# Editing a minibinder against an MmcQ-like protein

Target, an MmcQ-like protein: MDDSAFRDYCLGLPGAFEDHPFGPGATVFKVAGSPEGRVKMFALLWDGSDPARANLKCEPILADQLRAAHPEITPGYHMSKKHWNTVACAGSLDDATVRDLIEDSYDLVVESLPKAERERLGWKGLTRG

Starting binder, 63 residues: SLPSLSELFRMFLRWLLKKFNAAKGPEAKRKVIRKYERDFKQIFGDNEELTKRFAAVVKKLKQ

Predicted complex (target, then binder):
Amino acid sequence: MDDSAFRDYCLGLPGAFEDHPFGPGATVFKVAGSPEGRVKMFALLWDGSDPARANLKCEPILADQLRAAHPEITPGYHMSKKHWNTVACAGSLDDATVRDLIEDSYDLVVESLPKAERERLGWKGLTRG
Amino acid sequence: SLPSLSELFRMFLRWLLKKFNAAKGPEAKRKVIRKYERDFKQIFGDNEELTKRFAAVVKKLKQ
Repeated sequence: MDDSAFRDYCLGLPGAFEDHPFGPGATVFKVAGSPEGRVKMFALLWDGSDPARANLKCEPILADQLRAAHPEITPGYHMSKKHWNTVACAGSLDDATVRDLIEDSYDLVVESLPKAERERLGWKGLTRG
Repeated sequence: SLPSLSELFRMFLRWLLKKFNAAKGPEAKRKVIRKYERDFKQIFGDNEELTKRFAAVVKKLKQ
């Protein structure tokens, strides 16, 4: 998966938007249930990586298992290694798998929002399994 | 290659200062500070040294 495809998939999620807190070089994808609501980060894309390389939030136990199974998945670069992975979007990780990892990160973040904010988003990813 | 932690933090501070200085009026400046405080916590919040350095910068901007 290239940078453009990664970006487009992230921005297609309910309430998602991008920001650049470092200026050029990295794109942060955030979600909020309302303009006044809590803003949470669910992805960081390291711009210009080849292959595309991004930080995604992950359940700690699953993060350990994914890192053991996939050399493309490593501890989160400059972020909490317990809760974040760095994912090189190539090799054993096809686009469907990368999209699932993006959605899993988004699910975790949306689950952390207040109930009213979650309901405004209408996201039901956790019920998909 | 990916930026080092020091490079990433310097870029973060430069962009904070750029947005802060461009913001017109005390309310807009407070919004910039709050946004960068949230981003700092989510990106760098586990780093004690960077937390102390960032808090010092924010304190100066709020004066």

The site spans strands and loops of the target. Its loop from Pro21 to Pro24, which includes Phe22, meets the binder's first two helices. Target Trp46, Tyr77 and His78 form an aromatic surface beside the binder's N-terminus. Target Asp19, Lys30, Val39 and Met41 face helix 2, and target Ser80 meets the loop after it.

All structures and outcomes here are computed rather than measured, so read every effect on binding as a prediction. Each trial makes one edit to the parent sequence, meaning the best binder so far, and is judged against it.

## 1. p.Trp15Ile

Is the p.Trp15Ile variant expected to gain or lose affinity for the target?

Neither; its predicted affinity roughly holds. In helix 1, binder Trp15 lies across target Pro21, Phe22, Gly23 and Pro24. Isoleucine reaches only Phe22 and Gly23, which suggests that a smaller hydrophobic side chain covers enough of this loop. The parent sequence keeps tryptophan.

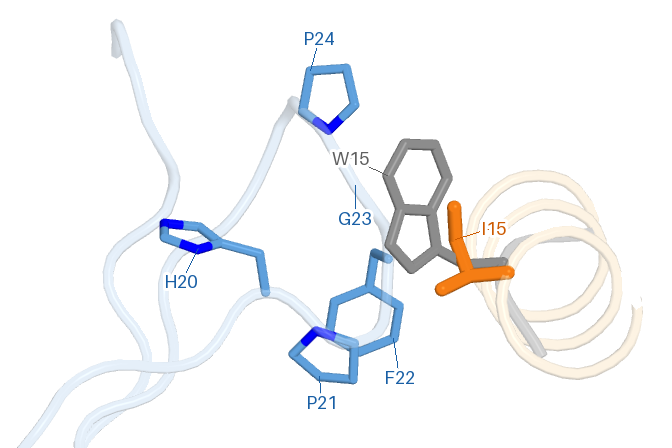
The p.Trp15Ile edit, with the old side chain in gray, the new one in orange and target His20 to Pro24 in blue. Only one of the repeated predictions is pictured each time, with dashes for its possible hydrogen bonds; the description keeps to bonds found in a majority of the models.

## 2. p.Asp46His

Does the p.Asp46His variant bind the target less well than the parent sequence?

No, it is predicted to bind better. Binder Asp46, in the loop after helix 2, touches and hydrogen-bonds to target Ser80. Histidine still rests against Ser80, adds contact with target Met79 and hydrogen-bonds instead to the backbone of target His78. A ring that offers both a packing surface and polar nitrogens plausibly suits this loop better than a short carboxylate. The edit is carried forward.

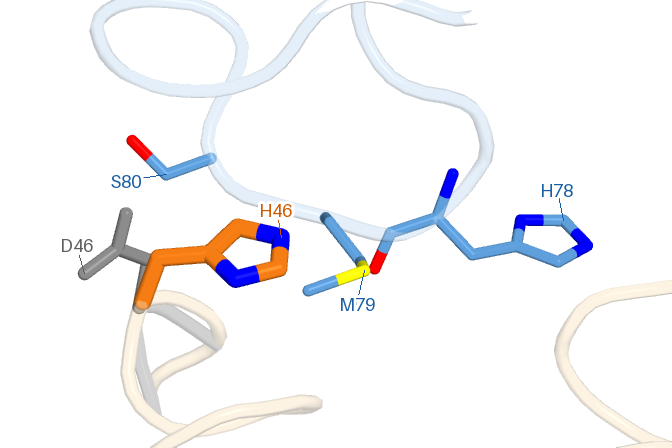
The p.Asp46His edit beside target His78, Met79 and Ser80.

## 3. p.Trp15Ile

If p.Trp15Ile goes into the binder that now carries His46, is the complex more or less stable?

It is modelled as about equally stable. Isoleucine this time touches target Pro21, Phe22 and Gly23, giving up only Pro24. Reaching that far end of the loop again appears dispensable. The edit is not adopted.

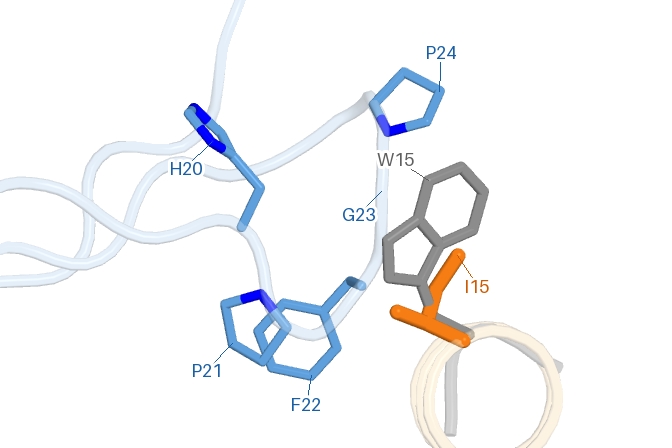
The p.Trp15Ile edit along the target stretch from His20 to Pro24.

## 4. p.Pro3Ala

Would you expect the p.Pro3Ala variant to bind less or more avidly than the parent sequence?

Less avidly, by prediction. In the binder's N-terminal loop, Pro3 sits against target Trp46 while its backbone hydrogen-bonds to target Tyr77 and His78. Alanine preserves those bonds but loses the Trp46 contact, and binder Leu5 loses its backbone bond to His78. Proline's ring probably supplies packing and also holds this segment in shape, and it stays.

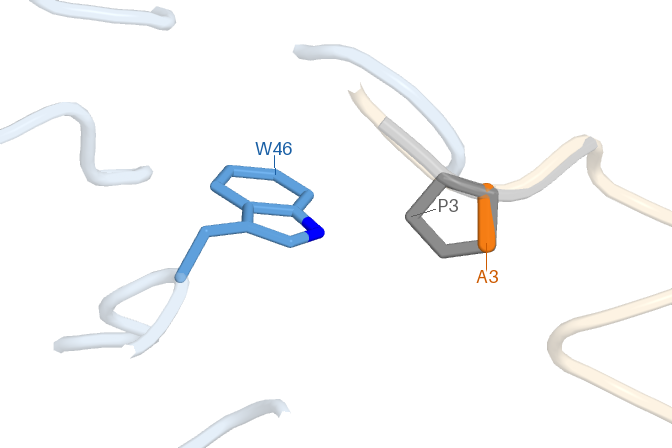
The p.Pro3Ala edit next to target Trp46.

## 5. p.Leu5Tyr

Is affinity expected to rise or fall with p.Leu5Tyr?

It is predicted to fall sharply. Binder Leu5, in helix 1, leans on target His78 and hydrogen-bonds to it through its own backbone. Tyrosine still touches the histidine, but the bond disappears. The larger ring may shift the start of the helix, showing how a side chain could disturb a backbone interaction. Leucine is retained.

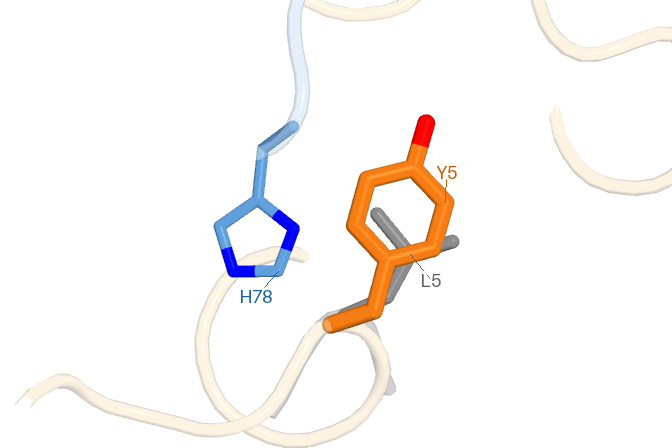
The p.Leu5Tyr edit beside target His78.

## 6. p.Phe12Ala

Does the p.Phe12Ala variant bind less well than the parent sequence?

Yes, it is predicted to bind far less well. Binder Phe12, in helix 1, covers target Pro21 and Phe22, whereas alanine reaches only Phe22. Binder Asp39 picks up contact with Pro21 but evidently cannot compensate. Aromatic rings pack well against proline, and a lone methyl group probably leaves a hollow there. The edit is dropped.

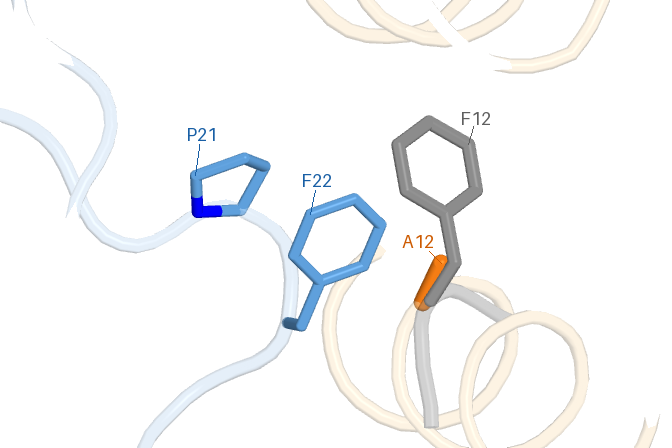
The p.Phe12Ala edit facing target Pro21 and Phe22.

## 7. p.His46Trp

With p.His46Trp in the binder, is the complex more or less stable?

Its computed stability is about the same. Like histidine, tryptophan in this binder loop hydrogen-bonds to the backbone of target His78 and lies against target Met79 and Ser80. It also packs against His78, with no evident benefit. Both rings carry an NH donor, which may be why they serve equally. The binder keeps His46.

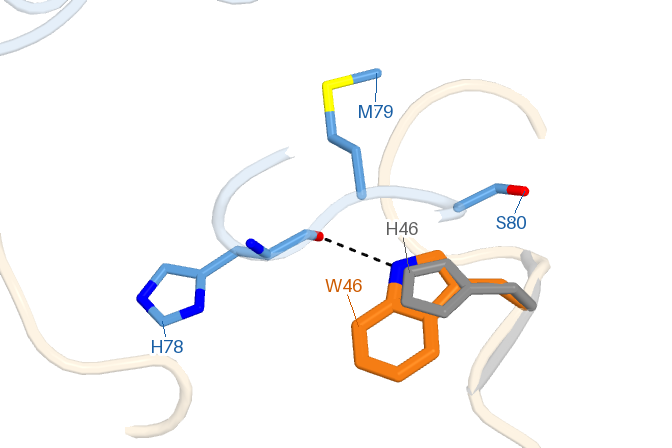
The p.His46Trp edit alongside target His78, Met79 and Ser80.

## 8. p.Gln42Glu

Can you tell whether the p.Gln42Glu variant binds less or more avidly than the parent sequence?

It is expected to bind about equally avidly. Binder Gln42, in helix 2, hydrogen-bonds to the backbones of target Val39 and Met41 and touches target Lys40 and Met41. Glutamate, lacking the amide donor, loses only the Val39 bond. Either that bond matters little or a negative charge near Lys40 offsets the loss. Glutamine stays.

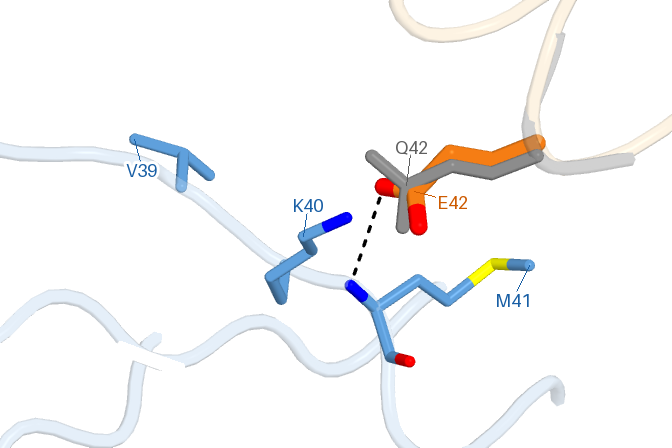
The p.Gln42Glu edit near target Val39, Lys40 and Met41.

## 9. p.Asp39Ser

Is the p.Asp39Ser variant predicted to gain or lose affinity?

It is expected to lose affinity. Binder Asp39, in helix 2, forms a salt bridge with target Lys30 while lying near the similarly charged target Asp19. Serine replaces the bridge with a hydrogen bond. It removes the acid pairing, and binder Lys35 no longer sits close to Lys30, but the bridge seems worth more than this relief from repulsion. Aspartate remains.

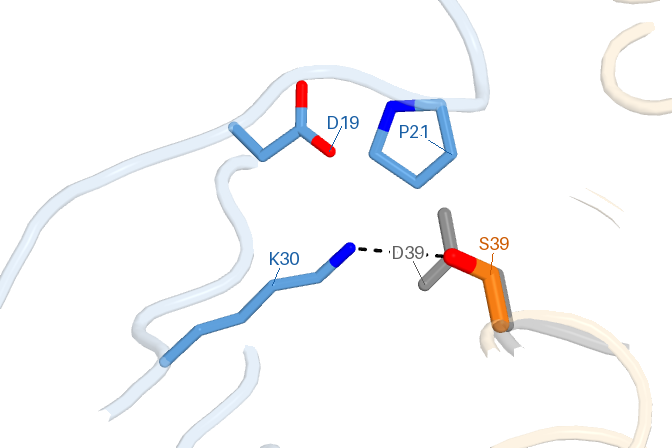
The p.Asp39Ser edit among target Asp19, Pro21 and Lys30.

## 10. p.Ile43Leu

Does p.Ile43Leu make the binder hold the target less well?

Yes, less well, according to the model. Binder Ile43, in helix 2, nestles against target Phe22 and Met41. Leucine keeps both and reaches target Pro21, while binder Tyr36 loses its contact with that proline. Since the side chains are isomers, the cost probably comes from branching that fits the neighbors less neatly. Isoleucine is kept.

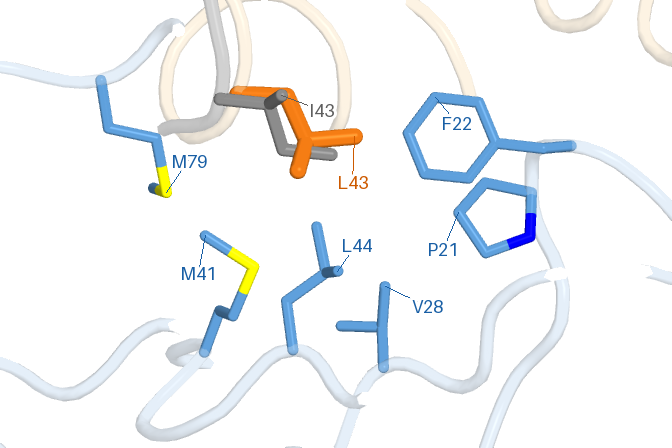
The p.Ile43Leu edit with target residues including Pro21, Phe22 and Met41.

## 11. p.Met11Glu

If p.Met11Glu goes into the binder, is the complex more or less stable?

It is predicted to be far more stable. Binder Met11, in helix 1, rests against target Phe22, and so does glutamate, so the contacts do not explain the gain. One possibility is that glutamate's methylene groups maintain the packing while its carboxylate faces water. The edit joins His46 in the parent sequence.

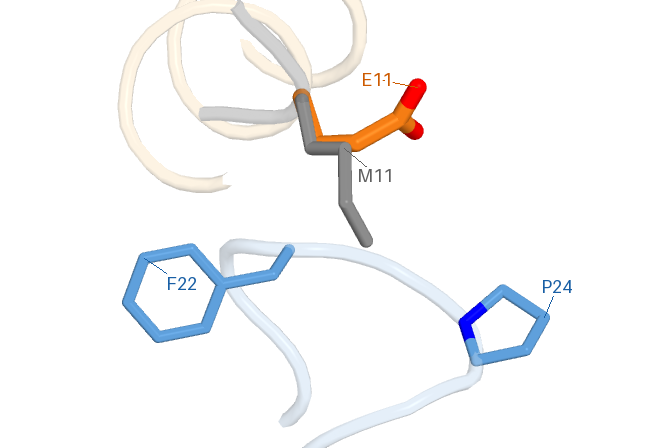
The p.Met11Glu edit beside target Phe22 and Pro24.

## 12. p.Tyr36Trp

Would you say the p.Tyr36Trp variant binds less or more avidly than the parent sequence?

About equally avidly, as modelled. Binder Tyr36, in helix 2, lies against target Pro21, which tryptophan only grazes. Close packing from this position may be a minor contribution, at least while an aromatic ring remains. Tyrosine stays.

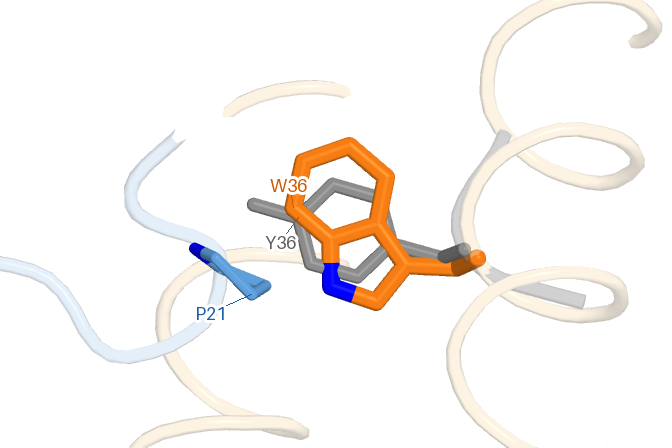
The p.Tyr36Trp edit next to target Pro21.

## 13. p.Trp15Ser

Is the p.Trp15Ser variant expected to gain or lose affinity?

It is predicted to lose affinity. In the current parent sequence, binder Trp15 covers target Phe22, Gly23 and Pro24 and hydrogen-bonds to the Phe22 backbone. Serine bonds to the backbone of target Pro21 but gives up the packing. Given that isoleucine is tolerated in earlier trials, hydrophobic cover seems to matter more here than a hydrogen bond. The edit is set aside.

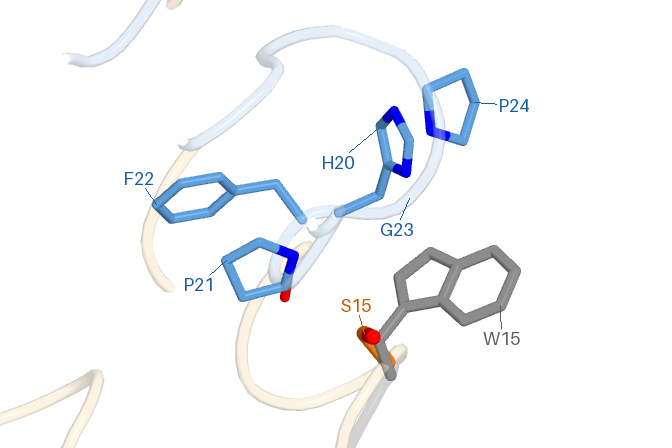
The p.Trp15Ser edit beside target His20 to Pro24.

## 14. p.Leu2Tyr

Does the p.Leu2Tyr variant bind less well than the parent sequence?

Yes, its predicted binding is much weaker. Binder Leu2, in the N-terminal loop, tucks against target Trp46 and Tyr77. Tyrosine touches both and adds target Arg53, so the contacts alone do not account for the drop. A rigid ring with a polar tip may fit this spot poorly. Leucine remains.

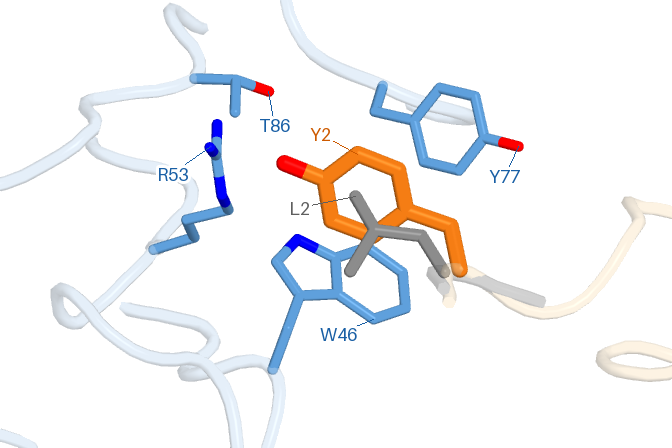
The p.Leu2Tyr edit among target Trp46, Arg53, Tyr77 and Thr86.

## 15. p.Ile43Trp

With p.Ile43Trp in the binder, does the complex become more or less stable?

Far less stable, by prediction. Tryptophan keeps isoleucine's contacts with target Phe22 and Met41 and extends to target Leu44, Trp46 and Met79. Elsewhere, binder Leu2 gains target Arg53, and binder His46 loses its packing against target Ser80. The bulky ring probably forces the interface to readjust. As with leucine here, shape appears to outweigh extra reach, and Ile43 stays.

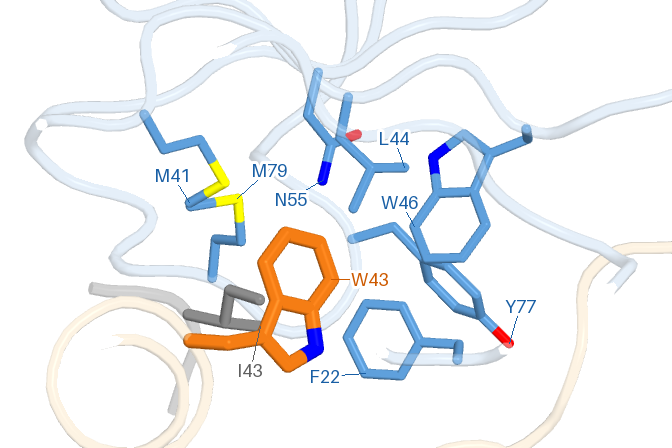
The p.Ile43Trp edit with target residues including Phe22, Met41, Leu44, Trp46 and Met79.

## 16. p.Asp39Glu

Do you expect the p.Asp39Glu variant to bind less or more avidly than the parent sequence?

Much less avidly, in the model. Glutamate retains the salt bridge with target Lys30, stays near target Asp19 and presses against target Pro21. Binder Gln42 loses its bond to the backbone of target Val39, while binder Leu2 gains target Arg53. The extra methylene may nudge helix 2 out of place. Taken with the serine result, this suggests that both charge and length matter. Aspartate is kept.

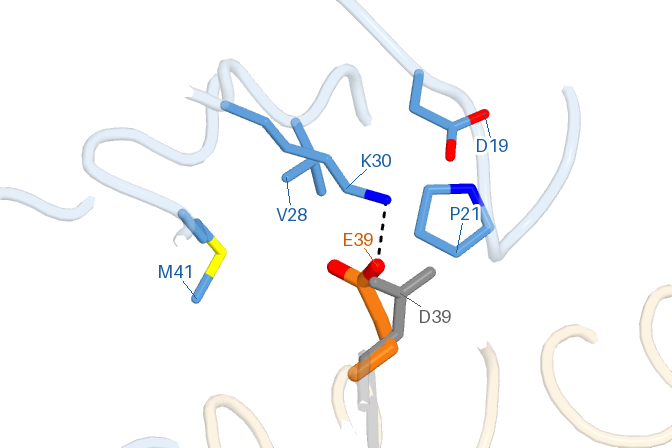
The p.Asp39Glu edit near target Asp19, Pro21, Val28, Lys30 and Met41.

## 17. p.Phe44Leu

Is the p.Phe44Leu variant predicted to gain or lose affinity?

It is expected to gain affinity. Binder Phe44, in helix 2, meets target Phe22, whereas leucine only brushes target Phe22 and His78. However, binder Asp39 now touches target Pro21, and binder Ile43 reaches target Met79. Binder His46 also recovers its bond to the His78 backbone, absent from the model of the parent sequence. The smaller side chain may let its neighbors settle closer. The edit is carried forward.

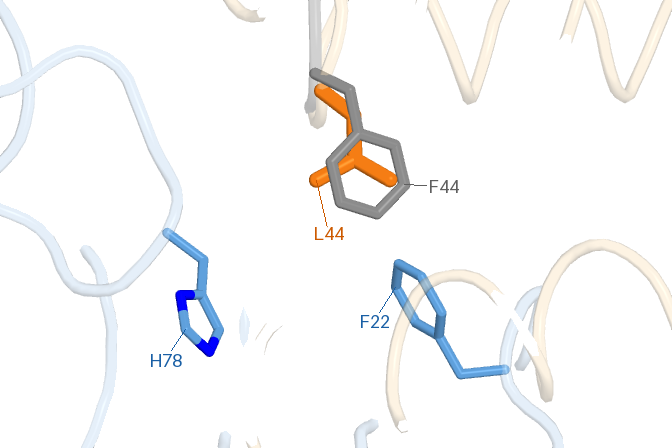
The p.Phe44Leu edit near target Phe22 and His78.

## 18. p.Lys35Leu

Does the p.Lys35Leu variant bind less well than the parent sequence?

Yes, it is expected to bind less well. Binder Lys35, in helix 2, forms a salt bridge with target Asp19 despite the nearby positive charge of target Lys30. Leucine scarcely reaches either. Binder Arg38 now touches target Val39 and brings its own positive charge near Lys30, and binder Tyr36 loses target Pro21. The missing bridge is a plausible main cost. Lysine stays.

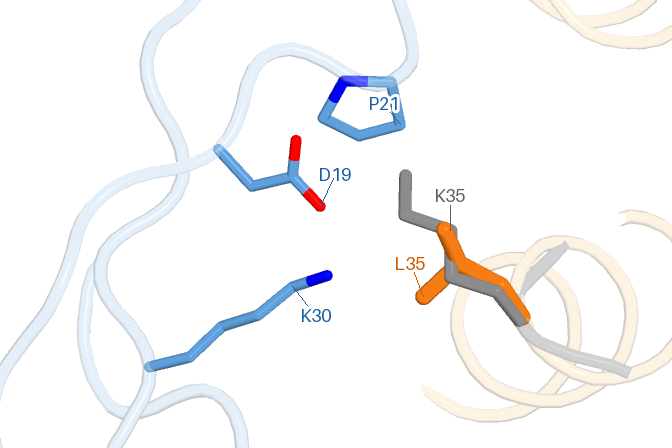
The p.Lys35Leu edit facing target Asp19, Pro21 and Lys30.

## The resulting binder and what the target favors

Best design overall: SLPSLSELFREFLRWLLKKFNAAKGPEAKRKVIRKYERDFKQILGHNEELTKRFAAVVKKLKQ

It carries p.Met11Glu, p.Phe44Leu and p.Asp46His. It is predicted to bind far better than the starting binder, and its interface is modelled with confidence.

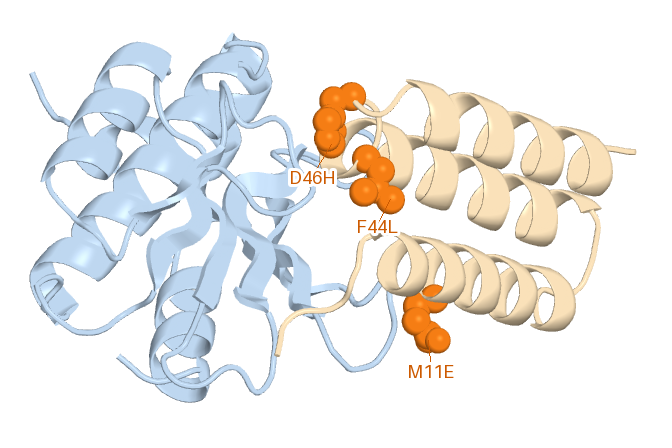
The whole final complex, with the target in pale blue, the binder in pale orange and side chains that differ from the start as orange spheres.

The predictions favor a binder that surrounds target Pro21 and Phe22 with well-fitted hydrophobic side chains. On the binder, that means a large ring such as phenylalanine at 12, isoleucine at 43, tryptophan or isoleucine at 15, and leucine over phenylalanine at 44. Glutamate is strongly preferred to methionine at 11, for reasons that remain unclear. Against target Trp46, Tyr77 and His78, the models favor keeping binder Leu2, Pro3 and Leu5. Binder Leu8 touches both patches but is untested.

Among the polar contacts, the predictions favor binder Lys35 opposite target Asp19, and the short, acidic binder Asp39 opposite target Lys30. Binder position 46 does best with a ring that can hydrogen-bond to the backbone of target His78, while position 42 accepts glutamine or glutamate and position 36 tyrosine or tryptophan.

They argue against bulky aromatics at binder positions 2, 5 and 43, against trimming 3, 12 or 15 to a very small side chain, and against removing either salt bridge. Even conservative edits at 39 and 43 are predicted to weaken binding, so this target appears to reward precise fit more than added contact.